The target was a DUF5376 family protein from Moraxella.

Target sequence: MNINFFYKESETFKDGVFRPIAVCDGINKNYEIFCEYISELDIEFTKNIICNINESNFSFNISSESWGCEIDGDFIKIYFLYDEENPDYTSFISLNDFKFIINAWMDFLVKEDRNGVRLSLNSP

Starting minibinder sequence: GPVRVSYKIERIRIKGKIVVFELDIEADRELDREDLKDVAAAIMAALGYEAKVAPISEETEEGVVYVVEAFVKMSEEELRRLQ

Folding the sequences together gives this model.
Amino acid sequence: MNINFFYKESETFKDGVFRPIAVCDGINKNYEIFCEYISELDIEFTKNIICNINESNFSFNISSESWGCEIDGDFIKIYFLYDEENPDYTSFISLNDFKFIINAWMDFLVKEDRNGVRLSLNSP
Amino acid sequence: GPVRVSYKIERIRIKGKIVVFELDIEADRELDREDLKDVAAAIMAALGYEAKVAPISEETEEGVVYVVEAFVKMSEEELRRLQ
């Protein structure tokens, strides 16, 4: 299974502005939702997530605009803030995968790599 | 050029202070999920609402017709005006 980071211009607005997005290319709900969450993270917020996790500080708020995000033992729970009890909009990602992918997202944002990034993941 | 769309509000559901607009959207070309979310948000903004769009869960096999749910948090006054 792969996660792709790339820059995309909105077909809706056609404003010439390319924005970074994360997209999962498999049929894995957990990573599809995770990619929705990642795509809402700018460079400053991503940096804060990484710094707090490296310091083992799990009390800080890591929820994005649309997605609640909570550490639950060795897993990260991601849920839709506008329908929080709907299991169709809930994802569980291992803390190890979360760390790996978030660091890769930070690196992608810092480099502004217009060629894109492809991450290969082993499905649990 | 910018995508051209027509839309219809198929259903409105109220869950406490969250109002869910089910939008049927027909586009003039194929849209991916990110573009569909932009379209739905623009439609809701034109209706006067700041909405959050759920992950796209429905597809059509015969063209560029999409079903999208847009979620709006409303005040008590806004809820009264809707009803």
């Amino acid at each position: 299974m792969n996660i792709n980071f790339f820059y995309k211009e909105s077909e809706t607005f056609k404003d010439g502005v390319f924005r970074p997005i994360a997209v999962c290319d498999g049929i894995n709900k957990n990573y599809e939702i995770f990619c929705e969450y990642i795509s809402e993270l700018d460079i400053e917020f991503t940096k804060n997530i990484i710094c707090n996790i490296n310091e083992s500080n799990f009390s800080f708020n890591i929820s994005s605009e649309s997605w609640g995000c909570e550490i639950d033992g060795d897993f990260i729970k991601i849920y839709f803030l506008y329908d929080e009890e709907n299991p169709d909009y809930t994802s569980f990602i291992s803390l190890n995968d979360f760390k790996f992918i978030i660091n890769a997202w930070m690196d992608f944002l810092v480099k502004e790599d217009r060629n894109g990034v492809r991450l290969s993941l082993n499905s649990p | 050029g910018p995508v051209r769309v027509s839309y219809k509000i198929e259903r409105i559901r109220i869950k406490g202070k969250i109002v869910v607009f089910e939008l049927d959207i027909e586009a003039d070309r194929e849209l991916d999920r990110e573009d569909l979310k932009d379209v739905a948000a623009a439609i809701m903004a034109a209706l006067g609402y700041e909405a959050k769009v759920a992950p796209i869960s429905e597809e059509t096999e015969e063209g560029v017709v999409y079903v999208v749910e847009a979620f709006v948090k409303m005040s008590e006054e806004e809820l009264r005006r809707l009803q």

All structures and binding outcomes here are predictions, with no experimental measurements behind them.

## Variant 1: A54W

The first mutation was A to W at position 54, on the binder's third strand, where alanine rested against target Y89. Built from the starting design, this variant was predicted to be the weaker binder and was dropped. Tryptophan additionally reached target I33, E36 and W67, but binder P55 lost W67 and Y89, suggesting that the bulky ring displaced its neighbor.

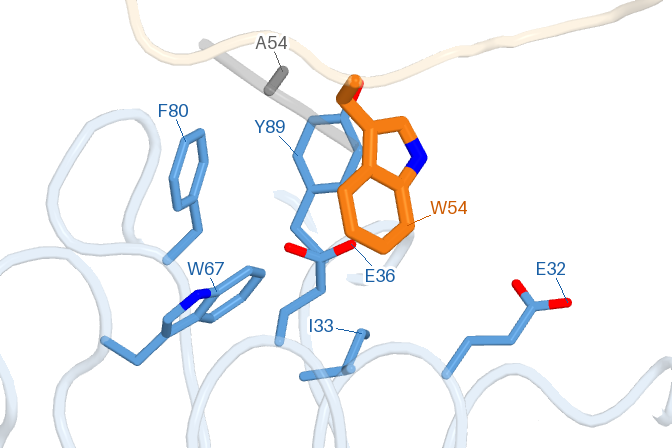
A54W, with the old side chain gray, the new one orange, and target residues including I33, E36, W67 and Y89 blue. Here and below, any dashes link polar atoms that lie close in one sampled model; the text goes by what most predictions agree on, which may be fewer bonds.

## Variant 2: F71Y

F to Y at position 71 altered a fourth-strand ring lying against target F80, Y82 and D83. The mutation was expected to raise affinity, and this variant became the working design. Tyrosine kept those contacts and hydrogen-bonded to D83, while binder K52 gained target F80. A hydroxyl probably suited this aromatic patch's acidic edge.

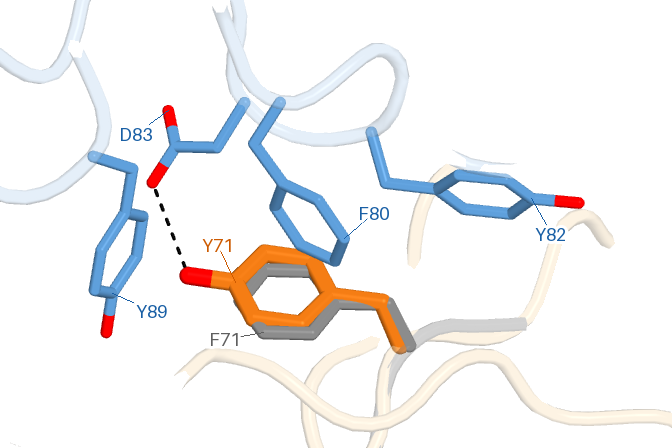
F71Y beside target F80, Y82, D83 and Y89.

## Variant 3: K15A, D35E, E69D, Y71W

This variant combined K to A at position 15, D to E at 35, E to D at 69 and Y to W at 71. K15 had formed a salt bridge with target D83, E69 had hydrogen-bonded to target Y89, and Y71 had occupied the aromatic patch. D35, on the first helix, had held target K8, E11 and T12.

With these introduced, the predicted verdict was severe impairment, and none was kept. The binder docked differently, and E35 had no stable partner. Losing the aspartate's interactions was one plausible cause among several.

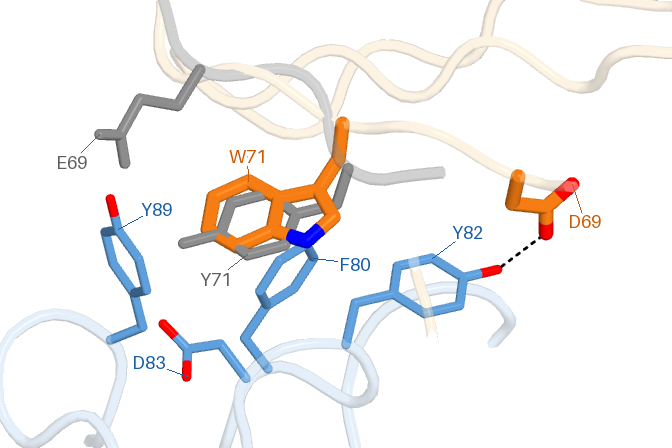
Y71W and E69D near target F80, Y82, D83 and Y89.

## Variant 4: D32S

D to S at position 32 replaced a loop residue salt-bridged to target K8. Computationally, the variant bound comparably to the working design, which stayed unchanged. Serine only grazed K8; binder D35, paired with the same lysine, may have compensated.

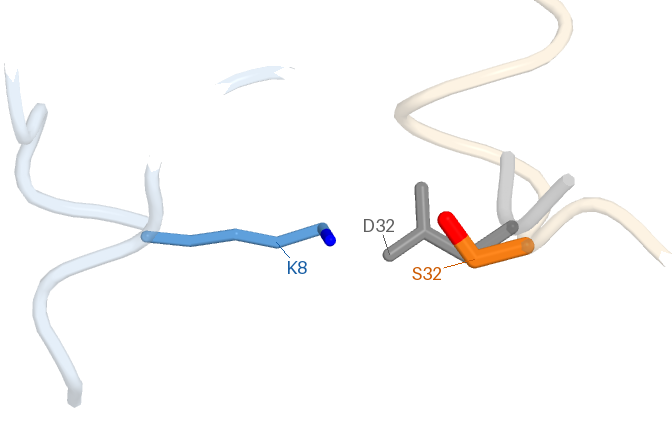
D32S beside target K8.

## Variant 5: I56K

I to K at position 56 changed a loop residue that hardly reached target E36. On evaluation, the variant was predicted to bind more strongly and became the working design. Lysine lay against target Y89, and binder R33 switched its salt bridge from target E32 to E36. Both the packing and added positive charge near an acidic surface may have helped.

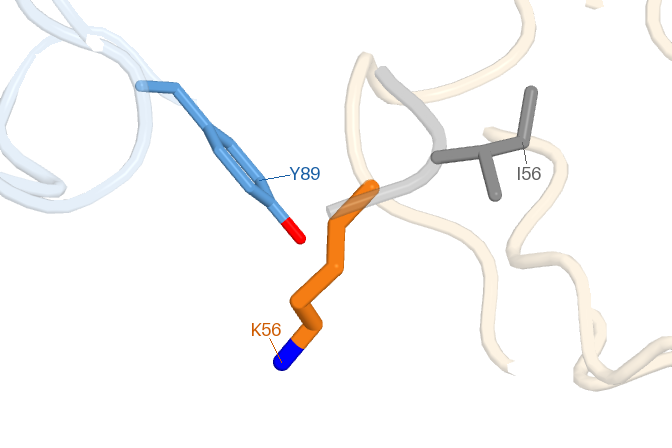
I56K beside target Y89.

## Variant 6: E34Q, A42L, A46N, A54Q

The first helix received E to Q at position 34, A to L at 42 and A to N at 46, alongside A to Q at strand position 54. E34 had touched target I21, close to the like-charged E36. A42 had touched target F13, A54 target Y89, and A46 nothing consistently.

Built from the working design, this variant was the stronger binder in the prediction, and all four mutations were kept. Q34 retained I21 without the repulsion, and Q54 reached target F80 as well as Y89. L42 only brushed the target, and N46 stayed free. Charge relief and broader packing at 54 were plausible contributors, though neither was isolated.

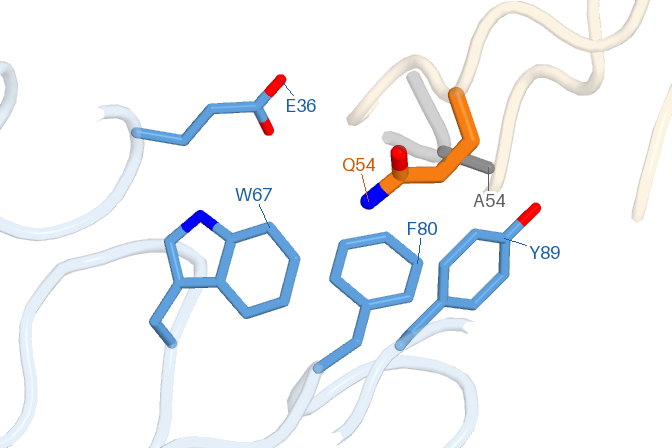
A54Q among target E36, W67, F80 and Y89.

## Variant 7: G1L

G to L at position 1 enlarged the binder's first residue, which skimmed target K14. This was expected to leave affinity intact and was not adopted. Leucine's contact was equally faint, so it probably buried little surface.

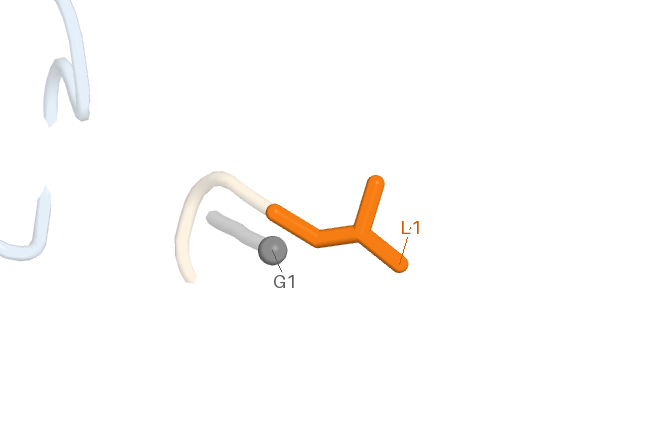
G1L, with no target residue close enough to be drawn.

## Variant 8: K15Q, Q54K

K to Q at position 15 replaced the salt-bridge partner of target D83, and Q to K at 54 changed a residue touching target F80 and Y89. With both introduced, the forecast was much poorer binding, so neither was kept. K54 added target W67 and a salt bridge to E36, while Q15 scarcely reached D83. The lost bridge may have mattered more than the new one, or lysine may have fitted poorly.

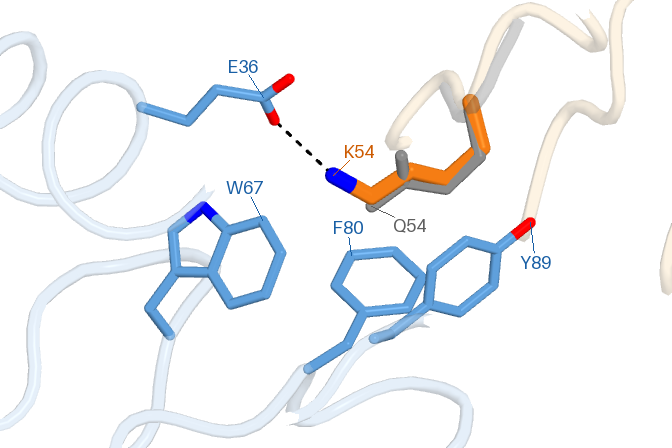
Q54K among target E36, W67, F80 and Y89.

## Variant 9: D32S

D to S at position 32 again replaced a partner of target K8, now in the updated working design. Computationally, this variant bound less favorably, and D32 stayed. Serine again grazed K8, but binder P2 also lost target K14, and binder V3 lost its backbone hydrogen bond to target E11. The mutation's cost apparently depended on the surrounding sequence.

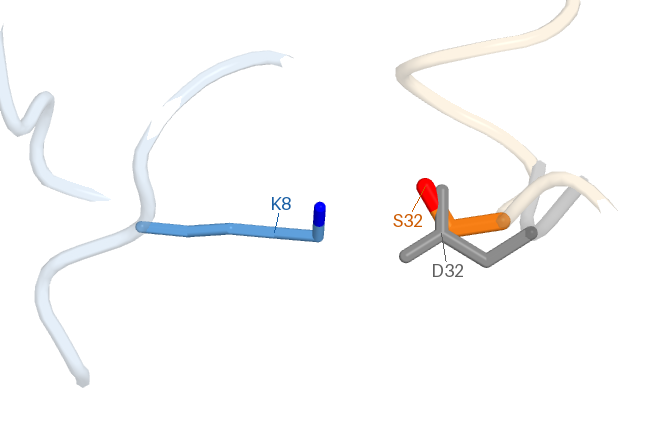
D32S near target K8.

## Variant 10: P2L, D35N, K52R, E69K

The mutations were P to L at position 2, D to N at 35, K to R at 52 and E to K at 69. On the target, P2 had touched K14, D35 had held K8, E11 and T12, K52 had engaged E65, F80 and Y82, and E69 had brushed Y89.

Evaluation predicted weaker binding, and the set was discarded. R52 added a hydrogen bond to target S66, but N35 held only T12, and binder K15 and R29 lost their salt bridges. Neutralizing position 35 likely contributed.

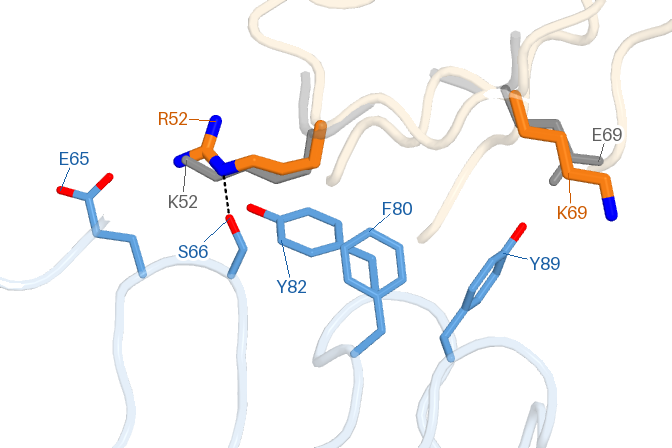
K52R and E69K near target E65, S66, F80, Y82 and Y89.

## Variant 11: V3I, I18N

V to I at position 3 accompanied I to N at 18, on the second strand. V3 had touched target T12 and bonded to E11's backbone, while I18 had grazed target Y82. The resulting variant was modelled as weaker than the working design and set aside. N18 hydrogen-bonded to Y82's backbone, but I3 lost the bond to E11, perhaps because its extra bulk held the backbones apart.

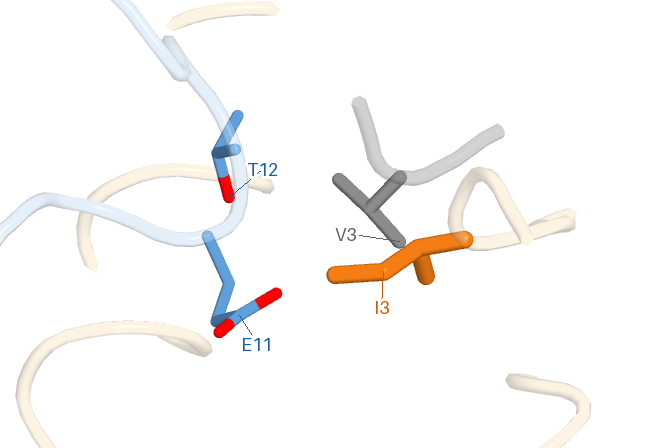
V3I beside target E11 and T12.

## Variant 12: R33Y

R to Y at position 33 replaced a helix residue salt-bridged to target E36. This was expected to lower affinity, so arginine stayed. Tyrosine hydrogen-bonded to E36, probably a poor substitute for charge pairing, and binder P2 and V3 also lost contacts.

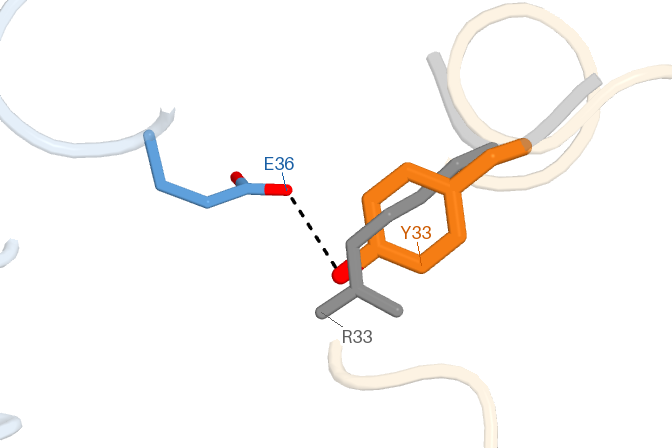
R33Y beside target E36.

## Variant 13: V3A, V39A

V to A at loop position 3 and V to A at helix position 39 trimmed two side chains resting on target T12. With both introduced, the computed verdict was improvement, giving a new working design. A3 kept the backbone bond to target E11, and A39 only skimmed T12. Binder P2 gained packing against target F13, and binder R29 against E11. Smaller residues may have let this target loop settle closer.

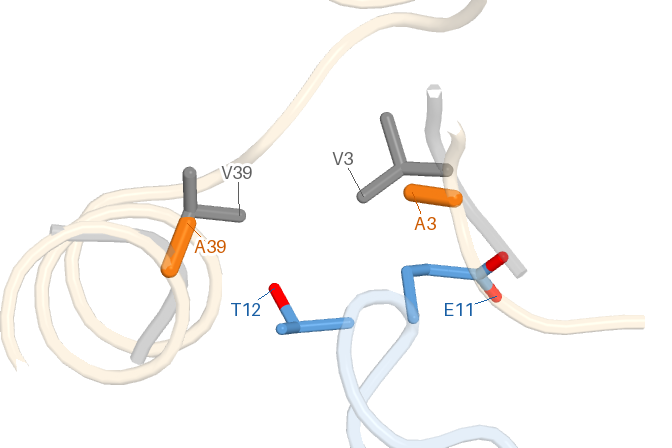
V3A and V39A near target E11 and T12.

## Variant 14: D35A

D to A at position 35 removed the carboxylate that paired with target K8 and hydrogen-bonded to E11's backbone. Computationally, the variant compared unfavorably with the working design and was dropped. Alanine retained only the bond from its own backbone to target T12, suggesting that the carboxylate's interactions mattered.

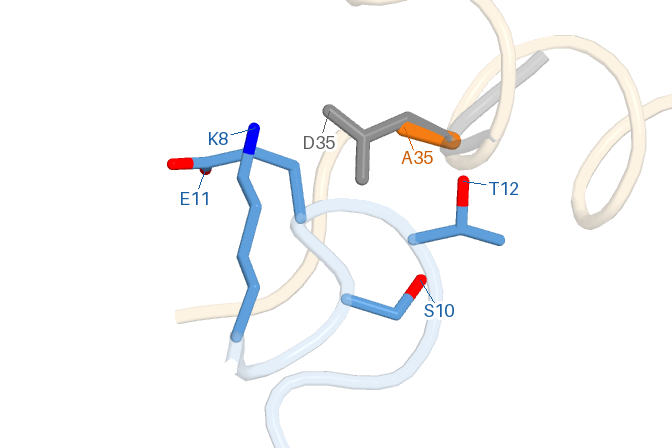
D35A among target K8, S10, E11 and T12.

## Variant 15: D35Q, K56I, V64T, Y71F

D to Q at position 35 came with K to I at 56, V to T at 64 and Y to F at 71. D35 had held target K8, E11 and T12, K56 had hydrogen-bonded to target Y89, and Y71 had covered the aromatic patch. Loop residue V64 had no lasting contact.

Evaluation predicted far weaker binding, and nothing was carried forward. The binder shifted, Q35 lost hold of the target, and binder P2 and A3 lost their contacts. Position 35 was a likely cause, though reversing two earlier gains could also have hurt.

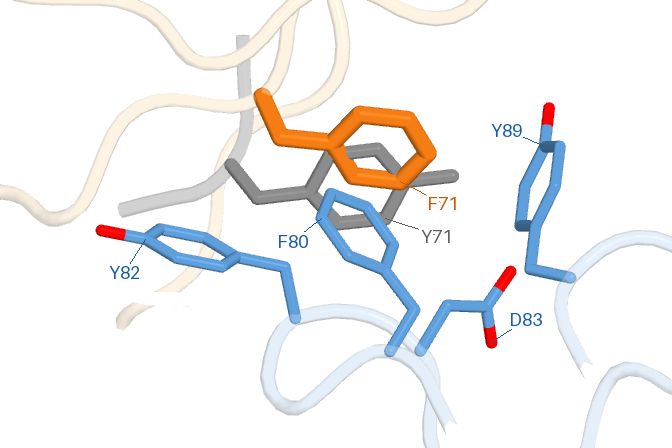
Y71F beside target F80, Y82, D83 and Y89.

## Variant 16: D35R, E69L

D to R at position 35 reversed the charge facing target K8, and E to L at 69 changed a residue just brushing target Y89. Built from the working design, this variant was predicted to be much the weaker binder and was rejected. The binder shifted, R35 found no steady partner, and binder D38 paired with K8 instead. Since L69 remained peripheral, arginine's size and charge were the likelier explanation.

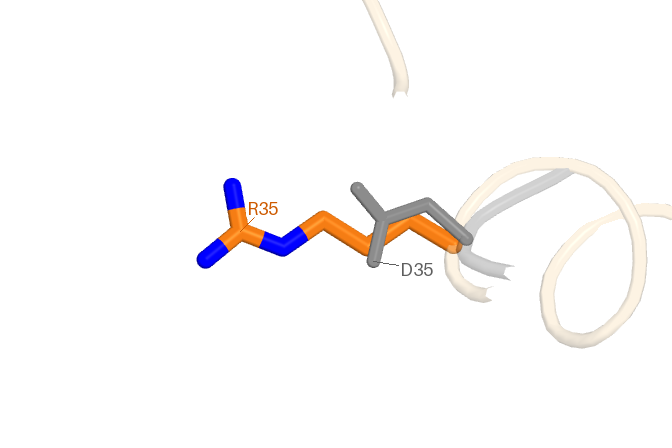
D35R, with the old binder laid onto the new pose and no target residue close enough to be drawn.

## Variant 17: D35Q

D to Q at position 35, made alone, replaced the partner of target K8, E11 and T12. It was expected to lower affinity sharply and was not kept. Glutamine scarcely reached K8, the binder shifted, and its P2 and A3 contacts disappeared. Unlike alanine, the longer side chain apparently could not fit without disrupting the backbone bond to T12.

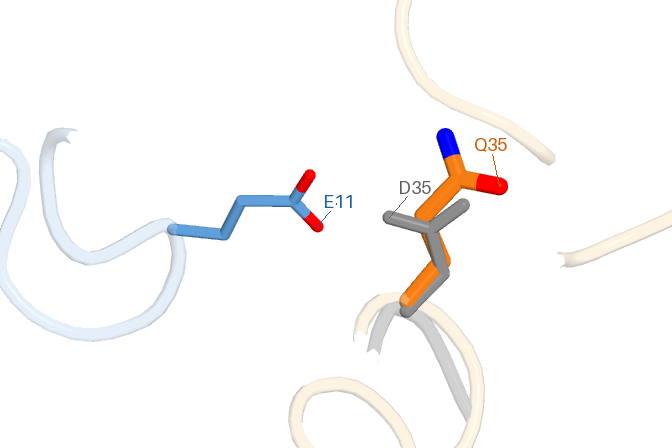
D35Q near target E11, with the old binder laid onto the new pose.

## The resulting design

Variant 13 was the best overall, with far better predicted binding than the start and a confidently modelled interface. It carried A3, Q34, A39, L42, N46, Q54, K56 and Y71 in place of the original residues.

Final sequence: GPARVSYKIERIRIKGKIVVFELDIEADRELDRQDLKDAAALIMANLGYEAKVQPKSEETEEGVVYVVEAYVKMSEEELRRLQ

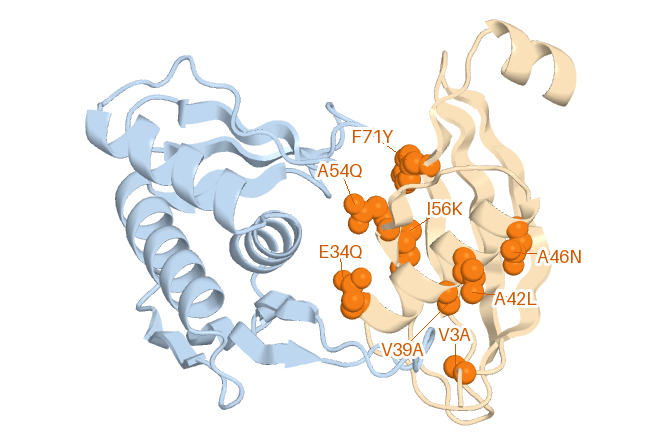
The final complex, with the target pale blue, the binder pale orange and side chains that differ from the start as orange spheres.

Above all, the predictions favored a short, acidic aspartate at binder position 35, holding target K8 and the E11–T12 loop. Around that loop, they favored alanines at binder positions 3 and 39, tested together, with P2, R29, D32 and D38 retained. Near target E36, D83 and E65, the favored design offered positive partners: R33 and K37, K15, and K52, respectively. It also had neutral glutamine at 34. Against target F80, Y82 and Y89, the predictions favored side chains that combined packing with a polar tip, as in binder Y71, K56 and probably Q54.

The changes to avoid were replacing binder D35, especially with a longer residue, giving up the salt bridges of K15, D32 or R33, and placing tryptophan at 54. New contacts often failed to improve predicted binding when they came at the cost of existing ones.